# Reading a nanobody interface with an ArsC family protein

The target is an ArsC family protein from Flavobacteriaceae. The site is a largely helical surface bordered by loops, and the binder is a 118-residue nanobody.

Target sequence: MGIIANNDNEIRIYYSSETSIGKQAYAYVVSSEKKVLGIDVSKTKVPGSHWAEMAEALNVGIEKLINREHPDFVKHYGNKNIDLDQHDWLRILENHPETLAFPIVLMGKKVIKIKSPSDFVKYMEPNTRHIEDSNQ

Starting binder sequence: QVQLQESGGGLVQPGGSLRLSCAASGSDISDIFVGWYRQVPGKERELVATIDDENKPLFADSARGRFTISRGNAKNTVYLQMNNLKPEDTAVYYCWSLDFSRGGLQTWGQGTQVTVSS

Predicted structure:
């Protein structure tokens, strides 16, 4: 099942309500006038295929979606550099989604990693299908 | 469920100041997100400022440097201090809250009018 939206009026956000940046990103997105599907990864299992699709759209390896300094990651894998394959990284995200490094926003064809709540201000432009300038 | 009531709006000259208050009832807001949004008729609602559950503020670019947001937790209230007001700040200002402990429940106030006229 694909996750990339075809509609600029709909926003999908993968976030963790256990992190400050996750809560801040969700708060900014949900308060918009757009339709929002919020996926709290701390409460909802996300399939590995969705993680893979997001990583591909961001043009990064799966490991870049993981906060390797997270206590749960360190608990299971230590704080050393480790050499895992892509299947192993996907399994980590599936089993320990709290290790997600940043919220991911999907809007139309755009896939955006959020390092700060304001990062998506330029991507939250009004939908061009709004007709406020043509109304009489 | 929390209920939000804005106050402090009014008419002010350019360069002036106003202090908006968002008083909450029905539940404590000290540990949830609270913020201010504004809307000009015919336009989408826009962020002005928020304060998160760890008391970290966030400001829209239009507000940064001129506005401050703070909590009066003993009074179950959040304040927006608006300084150096400009005609483009004219809008209805809404208080907003988001409570993650209640499934991401949003609550909006009824709004208070701010008019900055030259």
């Amino acid at each position: 099942m694909g996750i990339i939206a075809n509609n600029d009026n709909e926003i999908r956000i993968y976030y963790s309500s256990e992190t400050s940046i996750g809560k801040q990103a969700y708060a900014y997105v949900v308060s918009s006038e757009k339709k929002v599907l919020g996926i709290d990864v701390s409460k909802t299992k996300v399939p590995g295929s969705h993680w893979a699709e997001m990583a591909e759209a961001l043009n990064v390896g799966i490991e870049k979606l993981i906060n390797r300094e997270h206590p749960d990651f360190v608990k299971h894998y230590g704080n050393k550099n480790i050499d895992l394959d892509q299947h192993d990284w996907l399994r980590i995200l599936e089993n320990h989604p709290e290790t997600l490094a940043f919220p991911i926003v999907l809007m139309g064809k755009k896939v955006i990693k959020i390092k700060s709540p304001s990062d998506f201000v330029k991507y939250m432009e009004p939908n061009t299908r709004h007709i406020e300038d043509s109304n009489q | 469920q929390v209920q939000l009531q804005e106050s402090g709006g009014g008419l002010v000259q350019p360069g002036g100041s106003l202090r908006l208050s968002c008083a909450a009832s029905g539940s404590d807001i000290s540990d949830i997100f609270v913020g201010w949004y504004r809307q000009v008729p015919g336009k989408e609602r826009e962020l002005v400022a928020t304060i998160d559950d760890e008391n970290k503020p966030l400001f829209a670019d239009s507000a940064r440097g001129r506005f401050t947001i703070s909590r009066g937790n003993a009074k179950n209230t959040v304040y927006l201090q608006m300084n150096n007001l400009k005609p483009e700040d004219t809008a209805v200002y809404y208080c907003w809250s988001l409570d993650f402990s209640r499934g991401g429940l949003q609550t909006w106030g009824q709004g208070t009018q701010v008019t900055v006229s030259s």

Residues are numbered sequentially along each chain, without an antibody numbering scheme. All structures and changes in binding here are computed, not measured.

The site centres on the target's helical stretch from S20 to S31. Binder residues F33 in CDR1 and W96, L98, F100 and Q106 in CDR3 lie along it, while D52 and D53 in CDR2 make polar contacts. The binder's framework covers target Y28, S31 and E33. Each variant is built on, and compared with, the best design so far, called the parent sequence.

## 1. D53->S/L98->F

With D53->S/L98->F, predicted affinity for the target worsens sharply. In the parent sequence, D53 forms a salt bridge with target K23, and L98 rests against target Y26, A27 and V30. The variant cannot be placed reliably on the target, so the effects of lost charge and added bulk cannot be separated.

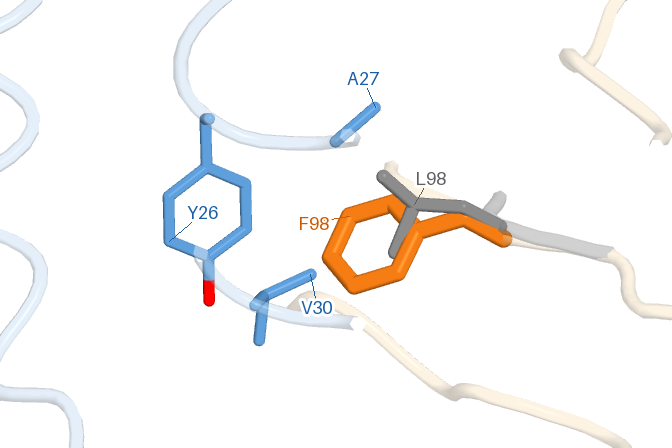
L98->F overlaid on the parent's pose, with the old side chain gray, the new one orange, and target Y26, A27 and V30 blue. In every panel, a dashed line is a polar contact in that particular model; the text counts only contacts that most of the models share.

## 2. L98->F

The modelled interaction of the L98->F variant loses strength against the parent sequence. Phenylalanine still meets target Y26, A27 and V30, but the binder shifts: its R45 loses a backbone hydrogen bond to target E33, and its Q106 loses hold of target V30. The ring probably fits this spot less well than leucine. The milder loss than in variant 1 suggests that D53->S added damage there.

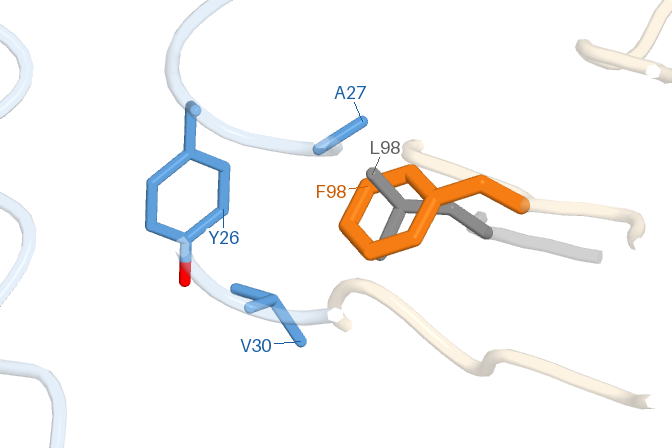
L98->F beside target Y26, A27 and V30.

## 3. D53->M

Predicted binding after D53->M is worse than that of the parent sequence. Uncharged methionine cannot keep the salt bridge to target K23 and only grazes target Q24. The binder moves, losing the hydrogen bonds from its D52 to target Q24 and its R45 to target E33. The charge pair thus appears to help position the whole binder.

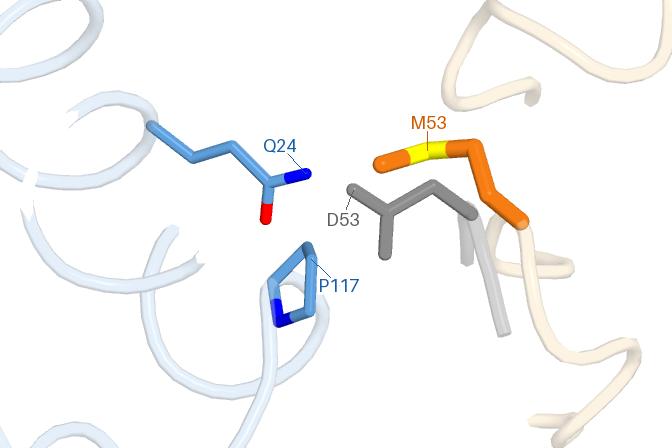
D53->M near target Q24 and P117, with the parent overlaid on the new pose.

## 4. L105->Y

The L105->Y variant's computed binding is judged about equivalent to that of the parent sequence. Neither side chain makes a lasting target contact, which probably explains the indifference: a CDR3 residue need not be an interface residue. The substitution is not carried forward.

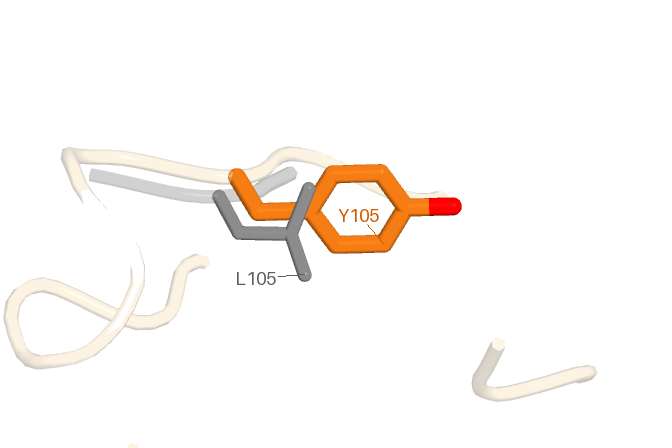
L105->Y, with no target residue near enough to draw.

## 5. E54->K/W96->A

The E54->K/W96->A variant's engagement with the target is expected to fade greatly. Binder W96 covers target A27 and S31, whereas binder E54 only brushes target S20. No dependable arrangement emerges for the variant. Alanine removes a broad packing surface, and lysine reverses a charge in the loop facing target K23; either could be responsible.

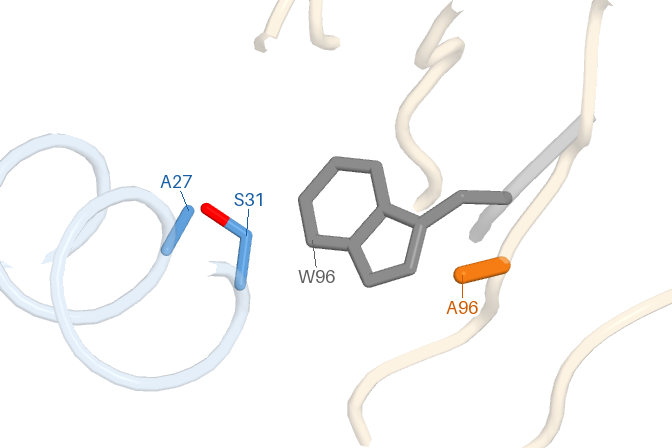
W96->A beside target A27 and S31.

## 6. D52->K/L58->I

Once D52->K/L58->I is introduced, the predicted interaction weakens severely. In the parent sequence, D52 hydrogen-bonds to target Q24 and L58 lightly touches target P117. The variant's placement is uncertain. Exchanging a short hydrogen-bond acceptor for a long positive side chain is the more drastic chemistry, but this pair does not isolate it.

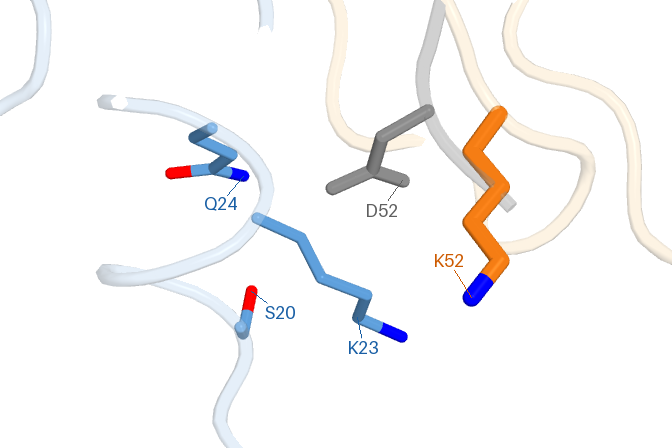
D52->K overlaid on the parent's pose, near target S20, K23 and Q24.

## 7. K56->S/F59->M

With K56->S/F59->M, predicted affinity improves. Binder K56 had skimmed target S20 and Q24; serine makes no stable contact, nor does either residue at binder position 59. Elsewhere, binder E54 gains a hydrogen bond to target S20, while binder Q106 loses its bond to the backbone of target V30.

CDR2 may settle more comfortably, although neither substitution can be credited alone. This variant becomes the parent sequence.

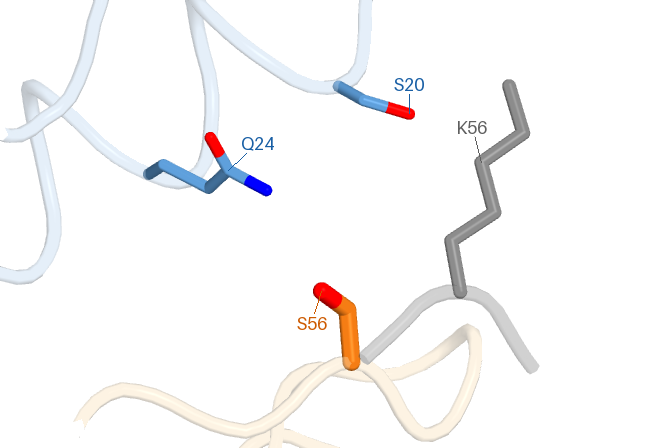
K56->S near target S20 and Q24.

## 8. F100->M

The F100->M variant's modelled interaction loses much strength against the new parent sequence. Methionine keeps phenylalanine's contacts with target K23 and Y26 and adds target Y15. Binder E54 trades its bond to target S20 for a salt bridge with target K23. Binder L58 and Q106 also gain contacts, while binder R45 stops packing against target E33.

These contacts do not explain so large a loss. Possibly a flat, rigid ring supplies packing that a flexible chain cannot.

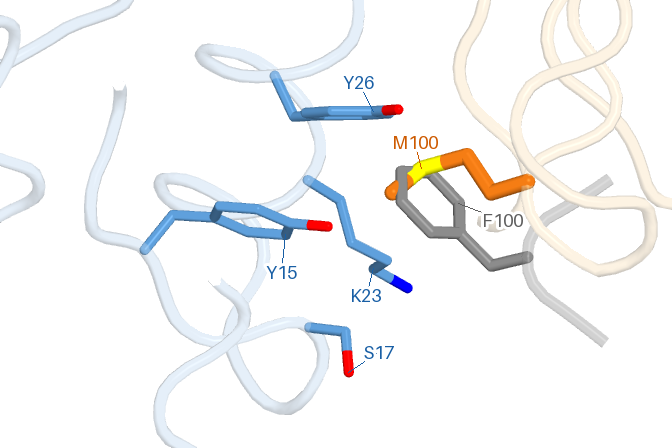
F100->M among target Y15, S17, K23 and Y26.

## 9. D52->N

After D52->N, binding is predicted to be worse than that of the parent sequence. Asparagine has nearly aspartate's shape but no charge, and the hydrogen bond to target Q24 gives way to glancing contacts with target S20 and Q24. Binder R45 loses its packing against target E33, although binder Q106 gains bonds to the backbone of target V30 and S31. The carboxylate seems the better partner for the target's glutamine.

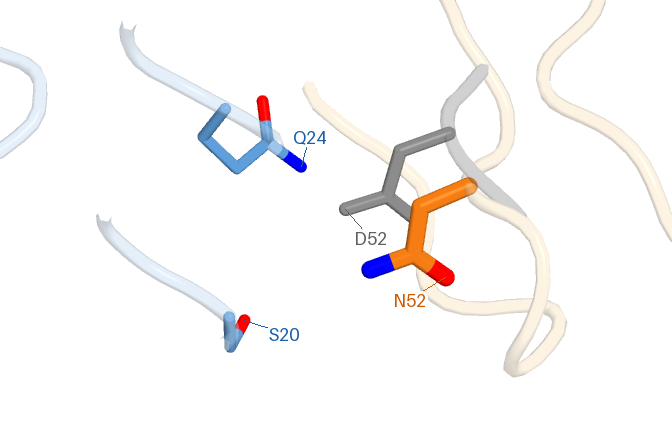
D52->N beside target S20 and Q24.

## 10. E54->W/Q106->L

Against the parent sequence, the computed binding of E54->W/Q106->L is judged far worse. Binder E54 had hydrogen-bonded to target S20, and binder Q106 had lightly touched target V30 and S31. Both polar side chains become hydrophobic, which may suit these positions poorly, but without a trustworthy model of the complex the cause stays open.

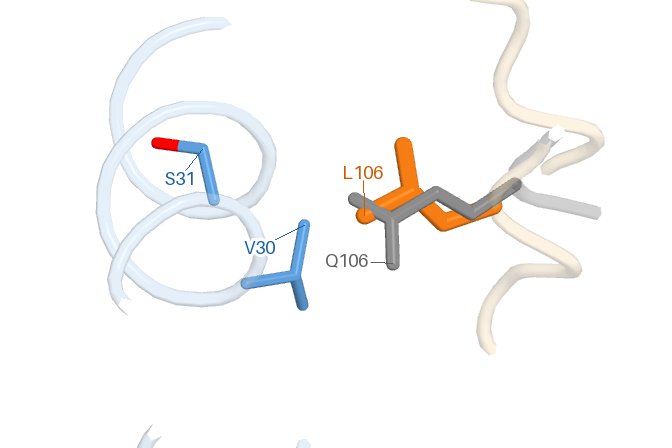
Q106->L beside target V30 and S31.

## 11. L58->V/L98->F

The L58->V/L98->F variant's engagement is expected to fade. Valine packs against target Q24, P117 and F120, where leucine only grazed P117, and binder F98 retains the contacts with target Y26, A27 and V30. However, binder E44 and R45 lose their contacts with target E33. This echoes variant 2, suggesting that bulk at binder position 98 disturbs the framework contacts; valine's own effect is unresolved.

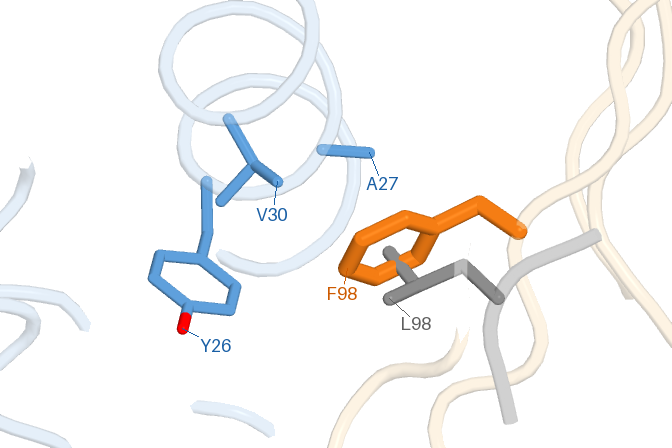
L98->F against target Y26, A27 and V30.

## 12. L98->I/F100->S

Once L98->I/F100->S is introduced, the modelled interaction weakens greatly. The original pair covers target K23, Y26, A27 and V30, and the variant finds no reliable placement. Serine removes the ring, while isoleucine branches closer to the backbone than leucine. The result fits the preference for a ring inferred from variant 8, though isoleucine may contribute.

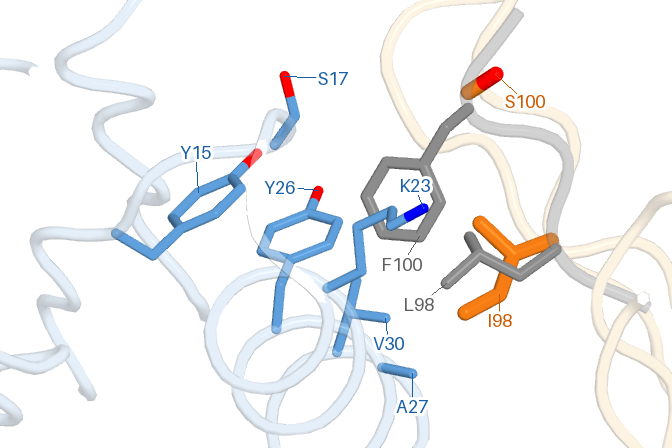
L98->I/F100->S overlaid on the parent's pose, with target Y15, S17, K23, Y26, A27 and V30.

## 13. L58->R

With L58->R, predicted affinity worsens. Leucine scarcely reached target P117; arginine packs against it and hydrogen-bonds to target Q24. Meanwhile, binder E54 loses its bond to target S20. The new contacts may not repay that loss and the cost of confining a long, charged side chain.

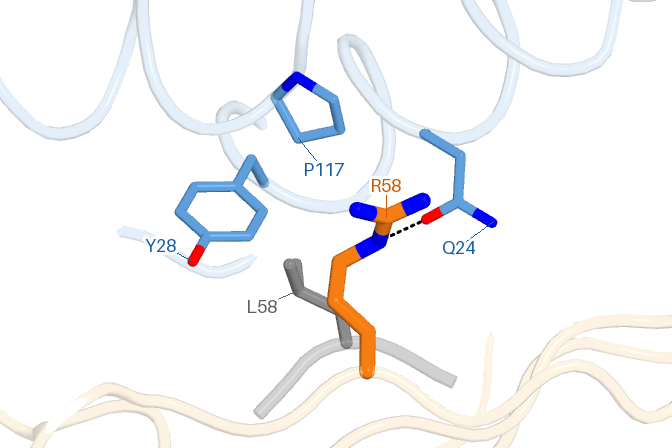
L58->R near target Q24, Y28 and P117, with the parent overlaid on the new pose.

## 14. D52->T

The D52->T variant's predicted interaction loses strength against the parent sequence. Threonine rests against target Q24 without aspartate's hydrogen bond, and the binder shifts. As with asparagine, being polar is apparently not enough to replace the carboxylate.

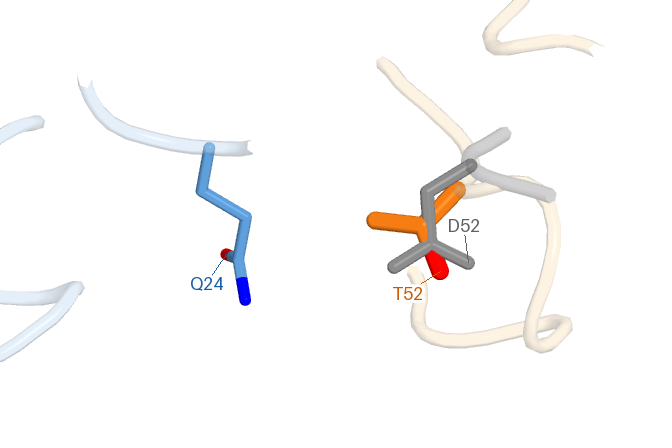
D52->T beside target Q24.

## 15. G104->P

Predicted binding after G104->P is better than that of the parent sequence. Glycine made no consistent contact, whereas proline lies against target Y26, and binder Q106 regains its hydrogen bond to the backbone of target V30. Proline offers a nonpolar ring to the tyrosine and restricts the backbone, so it may both add packing and steady CDR3. The substitution is kept.

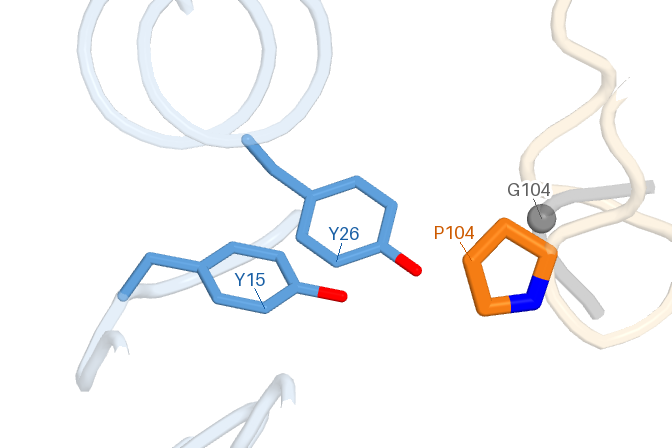
G104->P near target Y15 and Y26.

## The resulting design

The best design is variant 15, carrying K56->S/F59->M/G104->P. Its predicted binding is far better than that of the starting sequence, and its interface is modelled with confidence.

Final binder sequence: QVQLQESGGGLVQPGGSLRLSCAASGSDISDIFVGWYRQVPGKERELVATIDDENSPLMADSARGRFTISRGNAKNTVYLQMNNLKPEDTAVYYCWSLDFSRGPLQTWGQGTQVTVSS

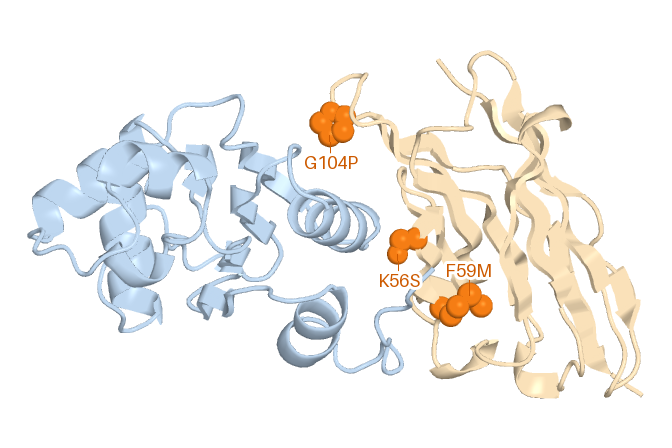
The final complex, with the target pale blue, the binder pale orange, and side chains that differ from the start as orange spheres.

## What this target wants from a binder

The predictions favor closely fitted hydrophobic packing from CDR3: leucine at 98 against target Y26, A27 and V30, phenylalanine at 100 against target Y15, K23 and Y26, and proline at 104 against target Y26. Binder W96 covers target A27 and S31 and looks worth keeping, though it is never changed alone.

In CDR2, they favor aspartates at 52 and 53 for target Q24 and K23, with binder E54 able to reach target S20. Binder S56 and M59 help as a pair, apparently indirectly. Binder F33, Y37, E44, R45, L47 and W108 also line the interface, but their preferences are untested.

The predictions argue against removing either aspartate's charge, enlarging binder L98 to phenylalanine, giving up the ring of binder F100, or placing arginine at binder position 58. Extra contacts alone are a poor guide, so check each substitution for what it disturbs elsewhere.